The target was an AB hydrolase-1 domain-containing protein from Alphaproteobacteria.

Target sequence: MVELPAMGFSATTGAYGFGFRETNDDLAVFLRAVAGEGSIFAFSCAASLAALDIAARMPELASHLALMQAGGTEAFAIWKAGRDPKGILARPVFGQFVMARMAPKRMPQWYGLSVGRKEQLPRFCACAERSFEHGAMWSLASAYQIYMAARDELPRPAQPILSIWGAADRSHPAGNSHSLARLYEDVQTVTFDDLGHTPELEAPDLVLAAIRDFVGKP

Starting minibinder: SDKLRRPVIYFNSGQGFFAPLRSEPDLSSDEIVDDYQREFADFFGVDLSFFSELGRDAARQMLDRLR

The two are predicted to dock like this:
């Protein structure tokens, strides 16, 4: 009966047992089943922490990491403080209620901070409105609580790492764009000046091209 | 060619989106995304309506470029 947390889905009230590492163990089981070994992990934001943990502990699963809008745990702590300065979303169950109730009103504000190419705002808002009708924001609060919990910096996985950063993302201080490269040796960085918090959603062709270039290097 | 034969696994937990970006000769890009999202939904016990149209469109565009 333990429900899997977090990833925009029914991460529910089995909350006693679900921690960061346990969640990543379940995700790793799924990834191995559907993609086998040696996949390229193109994980974004909070999911990048799962990529780092899984790739370090089960290195056979990933050949490369292409992390979008990713930082170390200190960079995410700064980001978290900006998003939830009173720690309301971190409160179990209460944070889920607050997210579910307030998200329809707050998501246009979030996309105003997070979207770089402003002509895309109506499309992003319309997609979010449909997601709210299906309860996605309860699961988002659960993912936030699991992945954004305070922790020590994760060890560097052995795989090559690409950091893709949208520099028009106003939800991060500018210095967070270098977080992974400060934390780990041999991080390749690609920055897109006009893309925001989800560069892969704003310009998937540019992000794929960056991944192809990264993986094709000798 | 060889460098992207392995699937690119795109994951965005904030949008509830997952898509292995692997070319399949007998499937369209939309069918590939549909199949993997159903496997994700079945494994984690979620409704397919949680998946973002934005993420789906991004995955389709990336798959079209891989064909």
């Amino acid at each position: 009966m333990v429900e899997l947390p977090a990833m925009g889905f029914s991460a529910t009230t089995g909350a006693y047992g679900f921690g960061f590492r346990e969640t990543n163990d379940d995700l790793a089981v799924f990834l191995r089943a559907v993609a086998g070994e040696g996949s390229i992990f193109a994980f974004s934001c909070a999911a990048s922490l799962a990529a780092l943990d899984i790739a370090a502990r089960m290195p056979e699963l990933a050949s490369h990491l292409a992390l979008m809008q990713a930082g170390g745990t200190e960079a995410f702590a700064i980001w978290k403080a900006g998003r939830d300065p009173k720690g309301i979303l971190a409160r179990p169950v209460f944070g889920q209620f607050v997210m579910a109730r307030m998200a329809p009103k707050r998501m246009p504000q979030w996309y105003g901070l997070s979207v770089g190419r402003k002509e895309q705002l109506p499309r992003f808002c319309a997609c979010a409105e449909r997601s709210f009708e299906h309860g996605a924001m309860w699961s988002l609060a659960s993912a936030y609580q699991i992945y954004m919990a305070a922790r020590d910096e994760l060890p560097r996985p052995a795989q090559p790492i690409l950091s893709i950063w949208g520099a028009a993302d106003r939800s991060h201080p500018a210095g967070n764009s270098h977080s992974l490269a400060r934390l780990y040796e041999d991080v390749q960085t690609v920055t897109f000046d006009d893309l925001g918090h989800t560069p892969e959603l704003e310009a998937p062709d540019l992000v794929l091209a960056a991944i192809r270039d990264f993986v094709g290097k000798p | 060619s060889d460098k992207l034969r392995r699937p690119v696994i795109y994951f965005n937990s904030g949008q509830g989106f997952f898509a292995p970006l692997r070319s399949e000769p007998d499937l369209s890009s939309d069918e590939i995304v549909d199949d993997y999202q159903r496997e994700f939904a079945d494994f984690f016990g979620v409704d397919l309506s949680f998946f973002s149209e934005l993420g789906r469109d991004a995955a389709r565009q990336m798959l079209d470029r891989l064909r």

All structures and changes in binding described here were predicted by computation, and none was confirmed by measurement.

## Step 1: L4A

As I read the prediction, L4A was a non-event for binding. The binder's Leu4, in a loop near the N-terminus, had rested against the target's Arg212 and Val215, whereas alanine made no lasting contact. That peripheral packing apparently contributed little. The starting sequence remained the working design.

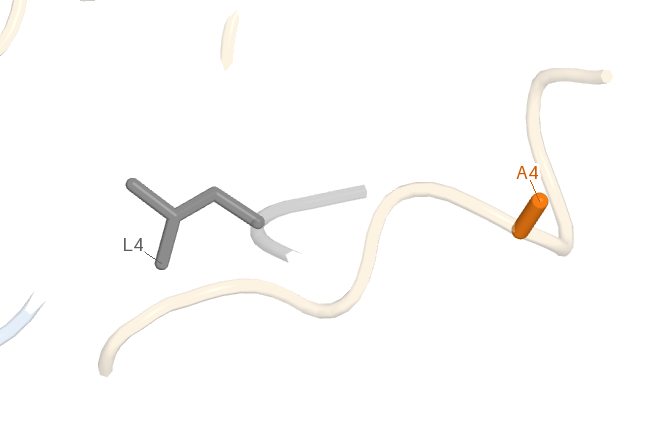
L4A, with the old binder overlaid on the new pose and no target residue near enough to draw; close-ups show old side chains in gray, new ones in orange and target residues in blue. Each close-up shows one of several predicted models, with close polar atoms joined by dashes; only those that persist from model to model count as bonds in the text.

## Step 2: V46H

The predicted verdict on V46H was a neutral change. The binder's loop residue Val46 had only grazed the target's Phe9 and Ser10, while histidine packed against Met7 and Ser10. Elsewhere, binder Ser13 gained a hydrogen bond to the backbone of target Ala47, and binder Phe50 reached target Ser131. These additions brought no clear benefit, and the edit was dropped.

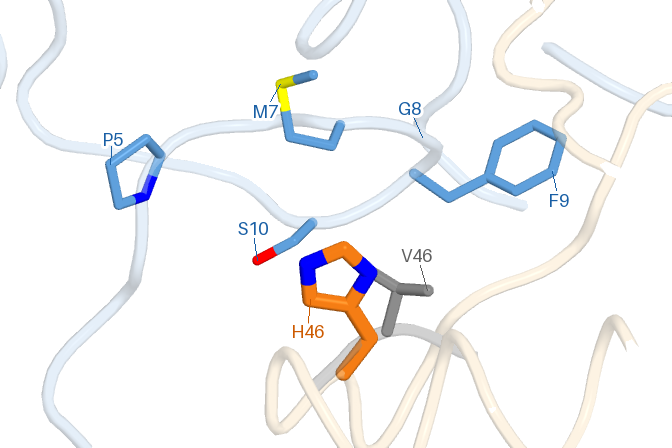
V46H beside target Pro5, Met7, Gly8, Phe9 and Ser10.

## Step 3: I9S and L66M

Applied together, I9S and L66M yielded a looser binder in the model, and neither was kept. Ile9, in the binder's first strand, had packed against the target's Leu31, Ala35, Ser39, Phe41 and Phe43. Serine preserved the backbone hydrogen bonds to target Ile40 and Ala42, but exchanged that packing for a hydrogen bond to Ser39.

In the binder's second helix, Met66 only brushed target Leu208, against which Leu66 had packed. A small polar side chain in a largely hydrophobic pocket was a plausible cause of the loss, although the edits were not tested apart.

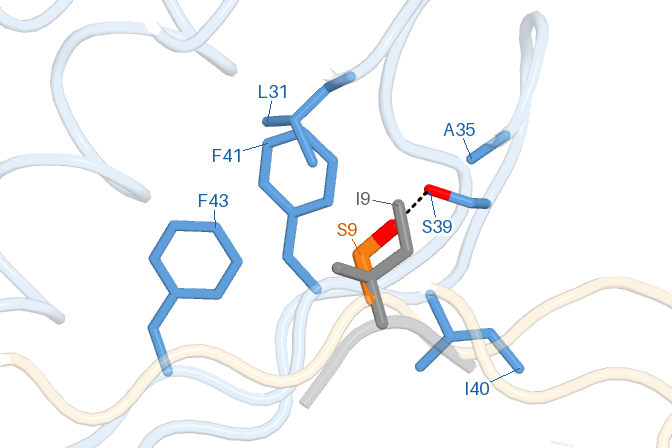
I9S among target Leu31, Ala35, Ser39, Ile40, Phe41 and Phe43.

## Step 4: R65A

With R65A, the hold on the target was predicted to strengthen. Arg65, near the end of the binder's second helix, had packed on target Leu208 and made a backbone hydrogen bond to target Arg212. Alanine kept the bond and gave up the packing, while binder Phe50 shifted from target His134 to Ser139. Removing a long, positive side chain near Arg212 may have eased crowding or repulsion. This variant became the working design.

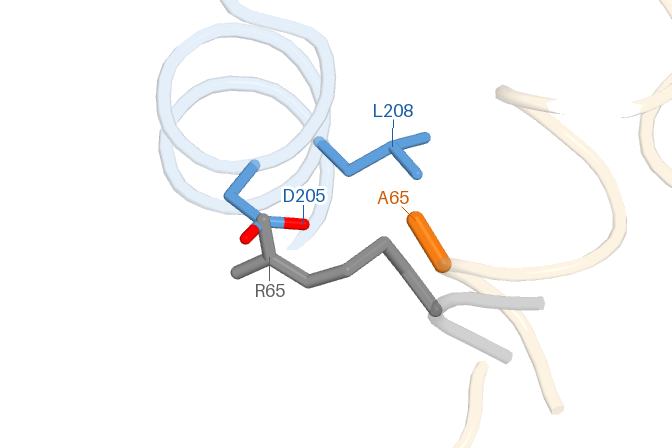
R65A near target Asp205 and Leu208, with the old binder overlaid on the new pose.

## Step 5: M62R

To my eye, M62R was a large predicted loss for binding. Met62, in the binder's second helix, had lain against target Leu208. With arginine there, the complex could not be modelled reliably, so no new contacts could be read. A charged group was probably a poor substitute on this nonpolar surface. The working design kept methionine.

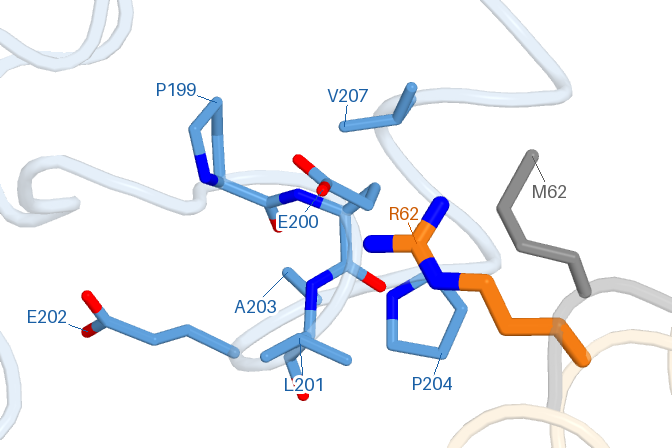
M62R near target Glu200, Leu201, Pro204 and Val207, with the variant overlaid on the earlier design's pose.

## Step 6: F17I and F40E

In summary, F17I with F40E was a major predicted setback. Neither phenylalanine nor isoleucine at position 17, in the binder's second strand, held a stable contact with the target. In the first helix, Glu40 still lay against target Phe30, as Phe40 had, but binder Phe44 lost its packing on target Asp26 and Leu27.

A carboxylate amid aromatic side chains may have unsettled this patch, though an effect of F17I on the binder's fold could not be excluded. Both edits were discarded.

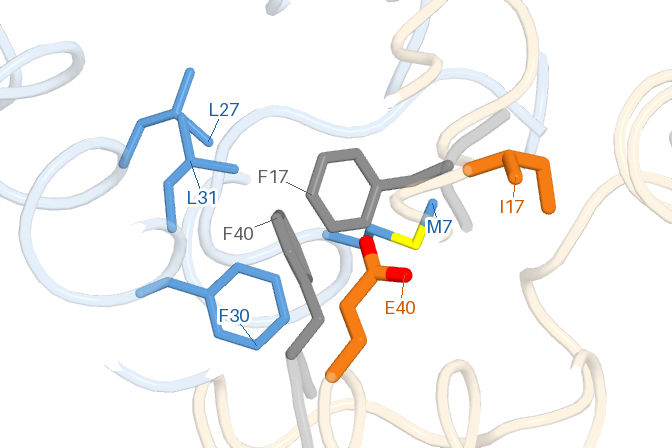
F40E and F17I, shown with target Met7, Leu27, Phe30 and Leu31.

## Step 7: G45F

G45F produced what was expected to be a much looser binder. Gly45, in the loop after the binder's first helix, had scarcely reached target Pro5, and the phenylalanine variant had no dependable placement on the target. So faint a contact did not explain the loss. Glycine can adopt backbone angles that strain other residues, and this turn may have needed them. It stayed in the working design.

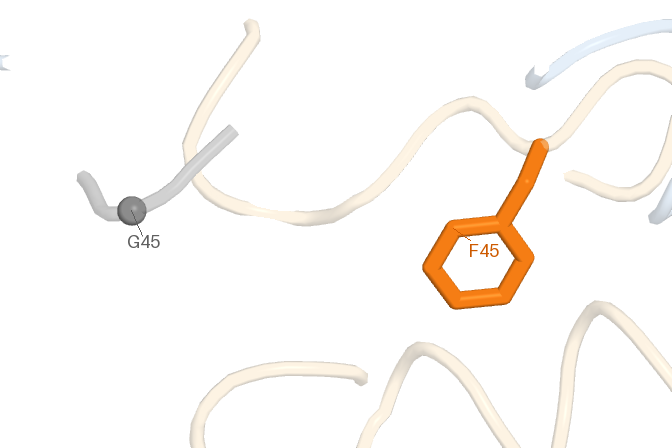
G45F, with the variant overlaid on the earlier design's pose and no target residue near enough to draw.

## Step 8: N12G and L54A

When N12G and L54A were applied, predicted binding weakened sharply. Asn12, in the binder's first strand, had hydrogen-bonded to target Ser44 and Glu200, whereas glycine made only glancing contact. Leu54, in the second helix, had packed against target Phe124, Cys127 and Leu201, whereas alanine reached only Cys127.

The binder also shifted on the target. Lost hydrophobic packing, lost hydrogen bonds or a floppier strand could each have contributed. Neither edit was carried forward.

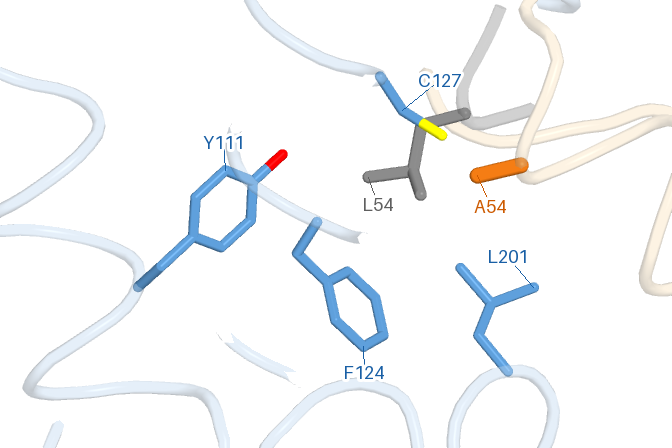
L54A facing target Tyr111, Phe124, Cys127 and Leu201.

## Step 9: R22W and S52A

I read R22W with S52A as a predicted loss for binding. Both binder residues sat in loops and had lacked a consistent target contact. Trp22 now packed on target Ala35, Ala52 still made none, and binder Phe50 lost target Ser139. The contacts offered no clear explanation, but they showed that a new hydrophobic contact did not guarantee a gain. The working design was unchanged.

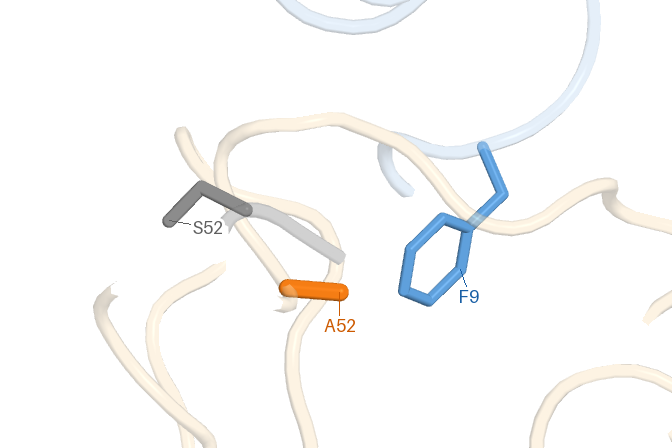
S52A near target Phe9, with the old binder overlaid on the new pose.

## Step 10: I9V and F51Y

Taken together, I9V and F51Y amounted to a neutral change in the prediction. The binder's Val9 kept the backbone bonds to target Ile40 and Ala42 and the packing on Phe43, but lost isoleucine's other contacts. Loop position 51 stayed off the target with either ring, while binder Phe50 picked up target His134 and Gly135.

Compared with serine in step 3, valine suggested that a nonpolar, β-branched side chain suited to a strand mattered more than filling the whole pocket. Both comparisons involved a second edit, however. This pair was not adopted.

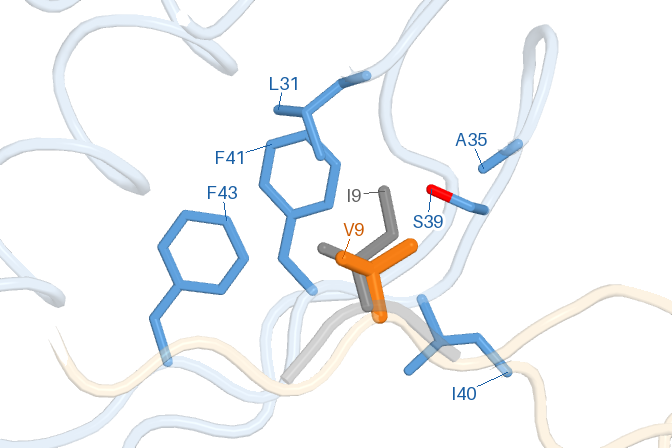
I9V among target Leu31, Ala35, Ser39, Ile40, Phe41 and Phe43.

## Step 11: G14R and E53Y

G14R and E53Y gave a far looser predicted binder and were set aside. Gly14, in the loop between the binder's strands, had held no regular target contact, while Glu53 in the second helix had formed a salt bridge with target Arg130. The variant could not be positioned with confidence. Tyrosine could not supply the negative charge, and arginine may have strained or crowded the turn, but their effects could not be separated.

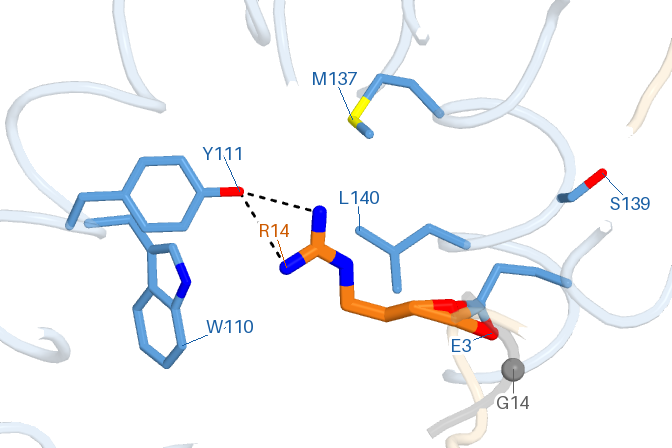
G14R near target Trp110, Tyr111, Met137, Ser139 and Leu140.

## Step 12: A65Y

On making A65Y, binding was expected to weaken. The binder's Ala65 had offered only a backbone hydrogen bond to target Arg212, and tyrosine replaced it with packing on Leu208, Ala209 and Arg212. Elsewhere, binder Arg22 gained a hydrogen bond to the backbone of target Val34, while binder Tyr36 lost contact with that valine.

Alanine had now outperformed both arginine and tyrosine, suggesting that this helix end preferred a small side chain. It was retained.

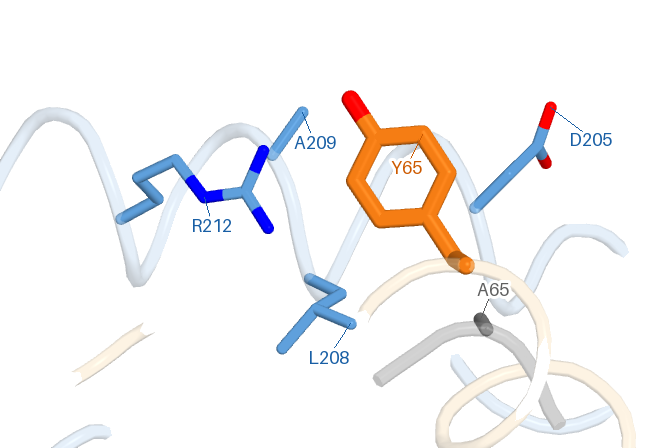
A65Y against target Asp205, Leu208, Ala209 and Arg212.

## Step 13: F44M and E53W

My reading of F44M with E53W was a predicted loss. Phe44, in the binder's first helix, had packed on target Asp26, Leu27 and Phe30, while methionine met only Phe9. Binder Trp53 lay against target Cys127 and Arg130 but gave up the salt bridge.

Both variants with an aromatic at position 53 fared poorly, consistent with a useful charge pair, although each carried another suspect edit. The working design kept Phe44 and Glu53.

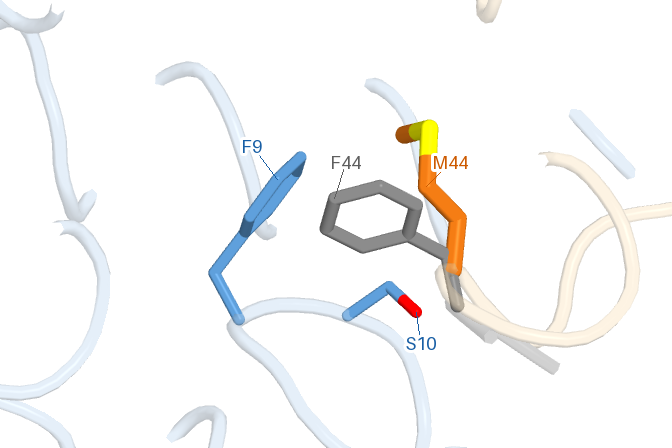
F44M near target Phe9 and Ser10, with the old binder overlaid on the new pose.

## Step 14: Y10F and E39R

The summary for Y10F with E39R was a predicted improvement. Tyr10, in the binder's first strand, had packed on target Met68 and Glu200 and hydrogen-bonded to the latter. Phenylalanine lost that bond but extended the packing to Ala42, Val207 and Ile211. Without a hydroxyl, the ring may have settled better into this mostly nonpolar site.

In the first helix, binder Arg39 packed on target Val34, which Glu39 had only skimmed. Binder Phe17 also gained target Glu200 and Leu201, though binder Ala65 lost its backbone bond. Neither edit could be credited alone, and both entered the working design.

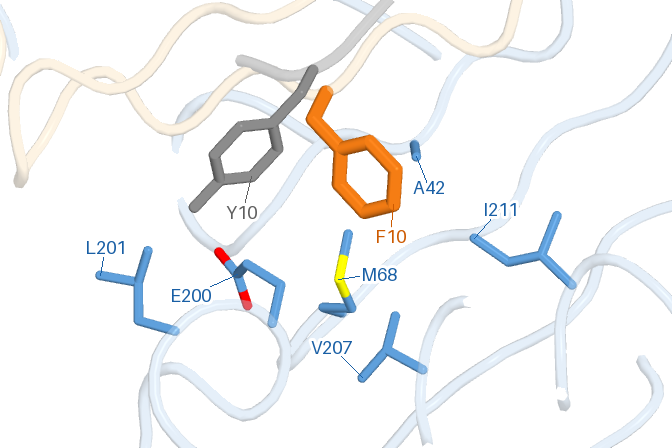
Y10F among target Ala42, Met68, Glu200, Leu201, Val207 and Ile211.

## Step 15: R39T

Applied to this binder, R39T loosened predicted binding. Threonine still packed on target Val34, as arginine had. However, binder Arg22 lost its packing and backbone hydrogen bond at target Ala35, and binder Ile9 lost target Phe41. The cost therefore seemed indirect, perhaps because short, β-branched threonine supported the helix less well. Arg39 stayed.

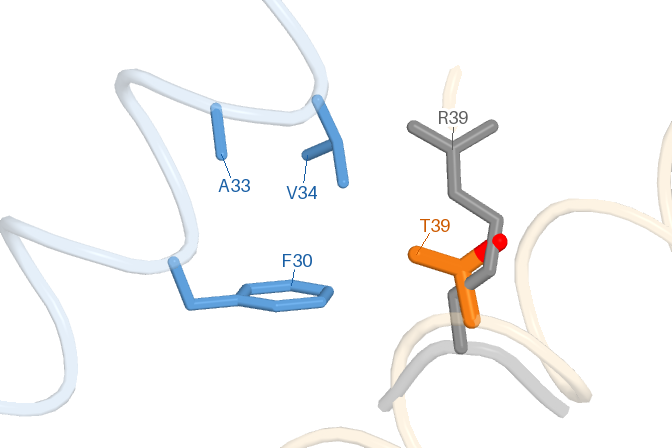
R39T beside target Phe30, Ala33 and Val34.

## Step 16: S13P and A19I

Once S13P and A19I were introduced, the modelled interaction strengthened. Ser13, in the loop between the binder's strands, had made only faint contacts, while proline packed on target Ala47 and Ala143. Position 19, in the second strand, engaged the target neither before nor after.

Binder Val8, Leu21 and Phe44 gained packing on target Ile211, Leu208 and Phe9, respectively, while binder Arg22 and Leu66 lost some. Proline may have stiffened the turn, and isoleucine may have steadied the strand. Both were carried into the working design, with their separate contributions unknown.

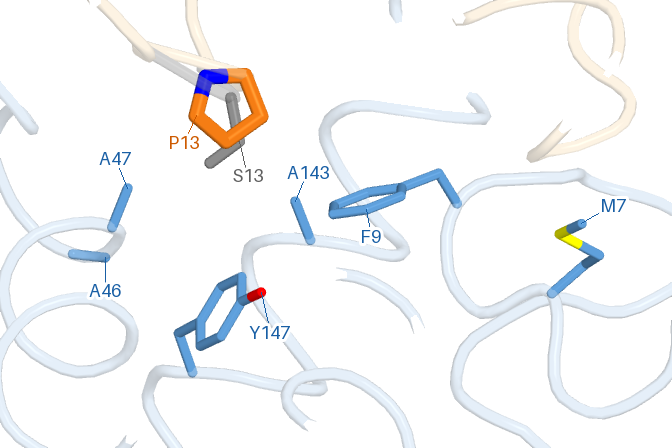
S13P near target Ala46, Ala47, Ala143 and Tyr147.

## Step 17: V8I and N12D

With V8I and N12D, both in the binder's first strand, I saw no real change in predicted binding. Ile8 packed on target Ile40 and Ile211 just as valine had. Asp12 kept the packing on target Ser44, but replaced the hydrogen bond to Glu200 with a nearby like charge. Either that cost little or the other edit offset it. Neither was kept.

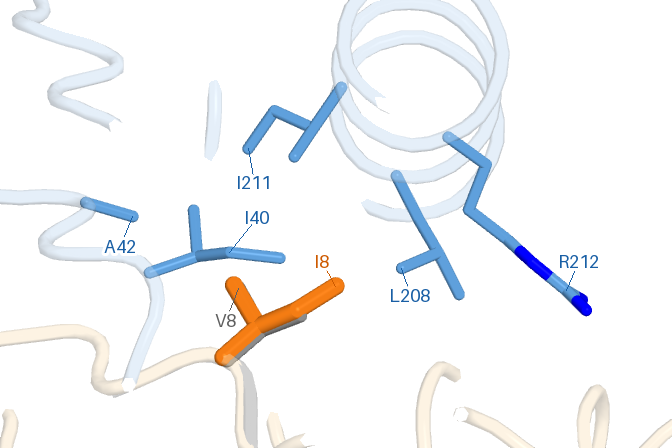
V8I near target Ile40, Ala42, Leu208, Ile211 and Arg212.

## What the predictions favored

The best design combined Y10F, S13P, A19I, E39R and R65A. It was predicted to bind far better than the start, with a confidently modelled interface.

Final minibinder: SDKLRRPVIFFNPGQGFFIPLRSEPDLSSDEIVDDYQRRFADFFGVDLSFFSELGRDAARQMLDALR

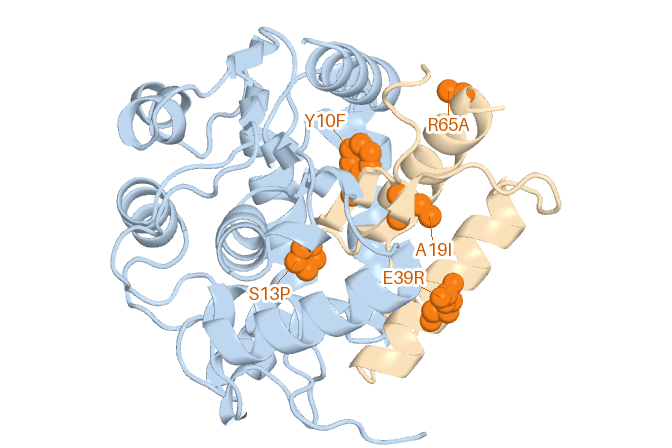
The final complex, with the target in pale blue, the binder in pale orange and side chains that differ from the start as orange spheres.

The predictions favored a binder strand paired through its backbone with target Ile40, Ala42 and Ser44. Along it, binder position 9 suited a branched nonpolar side chain, and Phe11 packed against target Leu27 and Phe43. The best design also placed Phe10 against target Met68, Val207 and Ile211, and Pro13 against target Ala47 and Ala143, though each arrived with a partner edit.

On one flank, the models favored the binder's aromatic Phe40 and Phe44 around target Phe30, with arginine over threonine at position 39. On the other, they favored nonpolar Leu54 against target Phe124 and Cys127, Met62 against target Pro204 and Leu208, acidic Glu53 opposite target Arg130, and a small residue at binder position 65.

The clearest single-edit warnings were against arginine at binder position 62 and bulk at 45 or 65. Paired edits also cautioned against polar side chains at 9 or 40, trimming 12 and 54 together, and replacing Gly14 and Glu53 together. Overall, the predictions favored well-fitted hydrophobic packing around the paired strand, and extra contacts alone did not ensure a gain.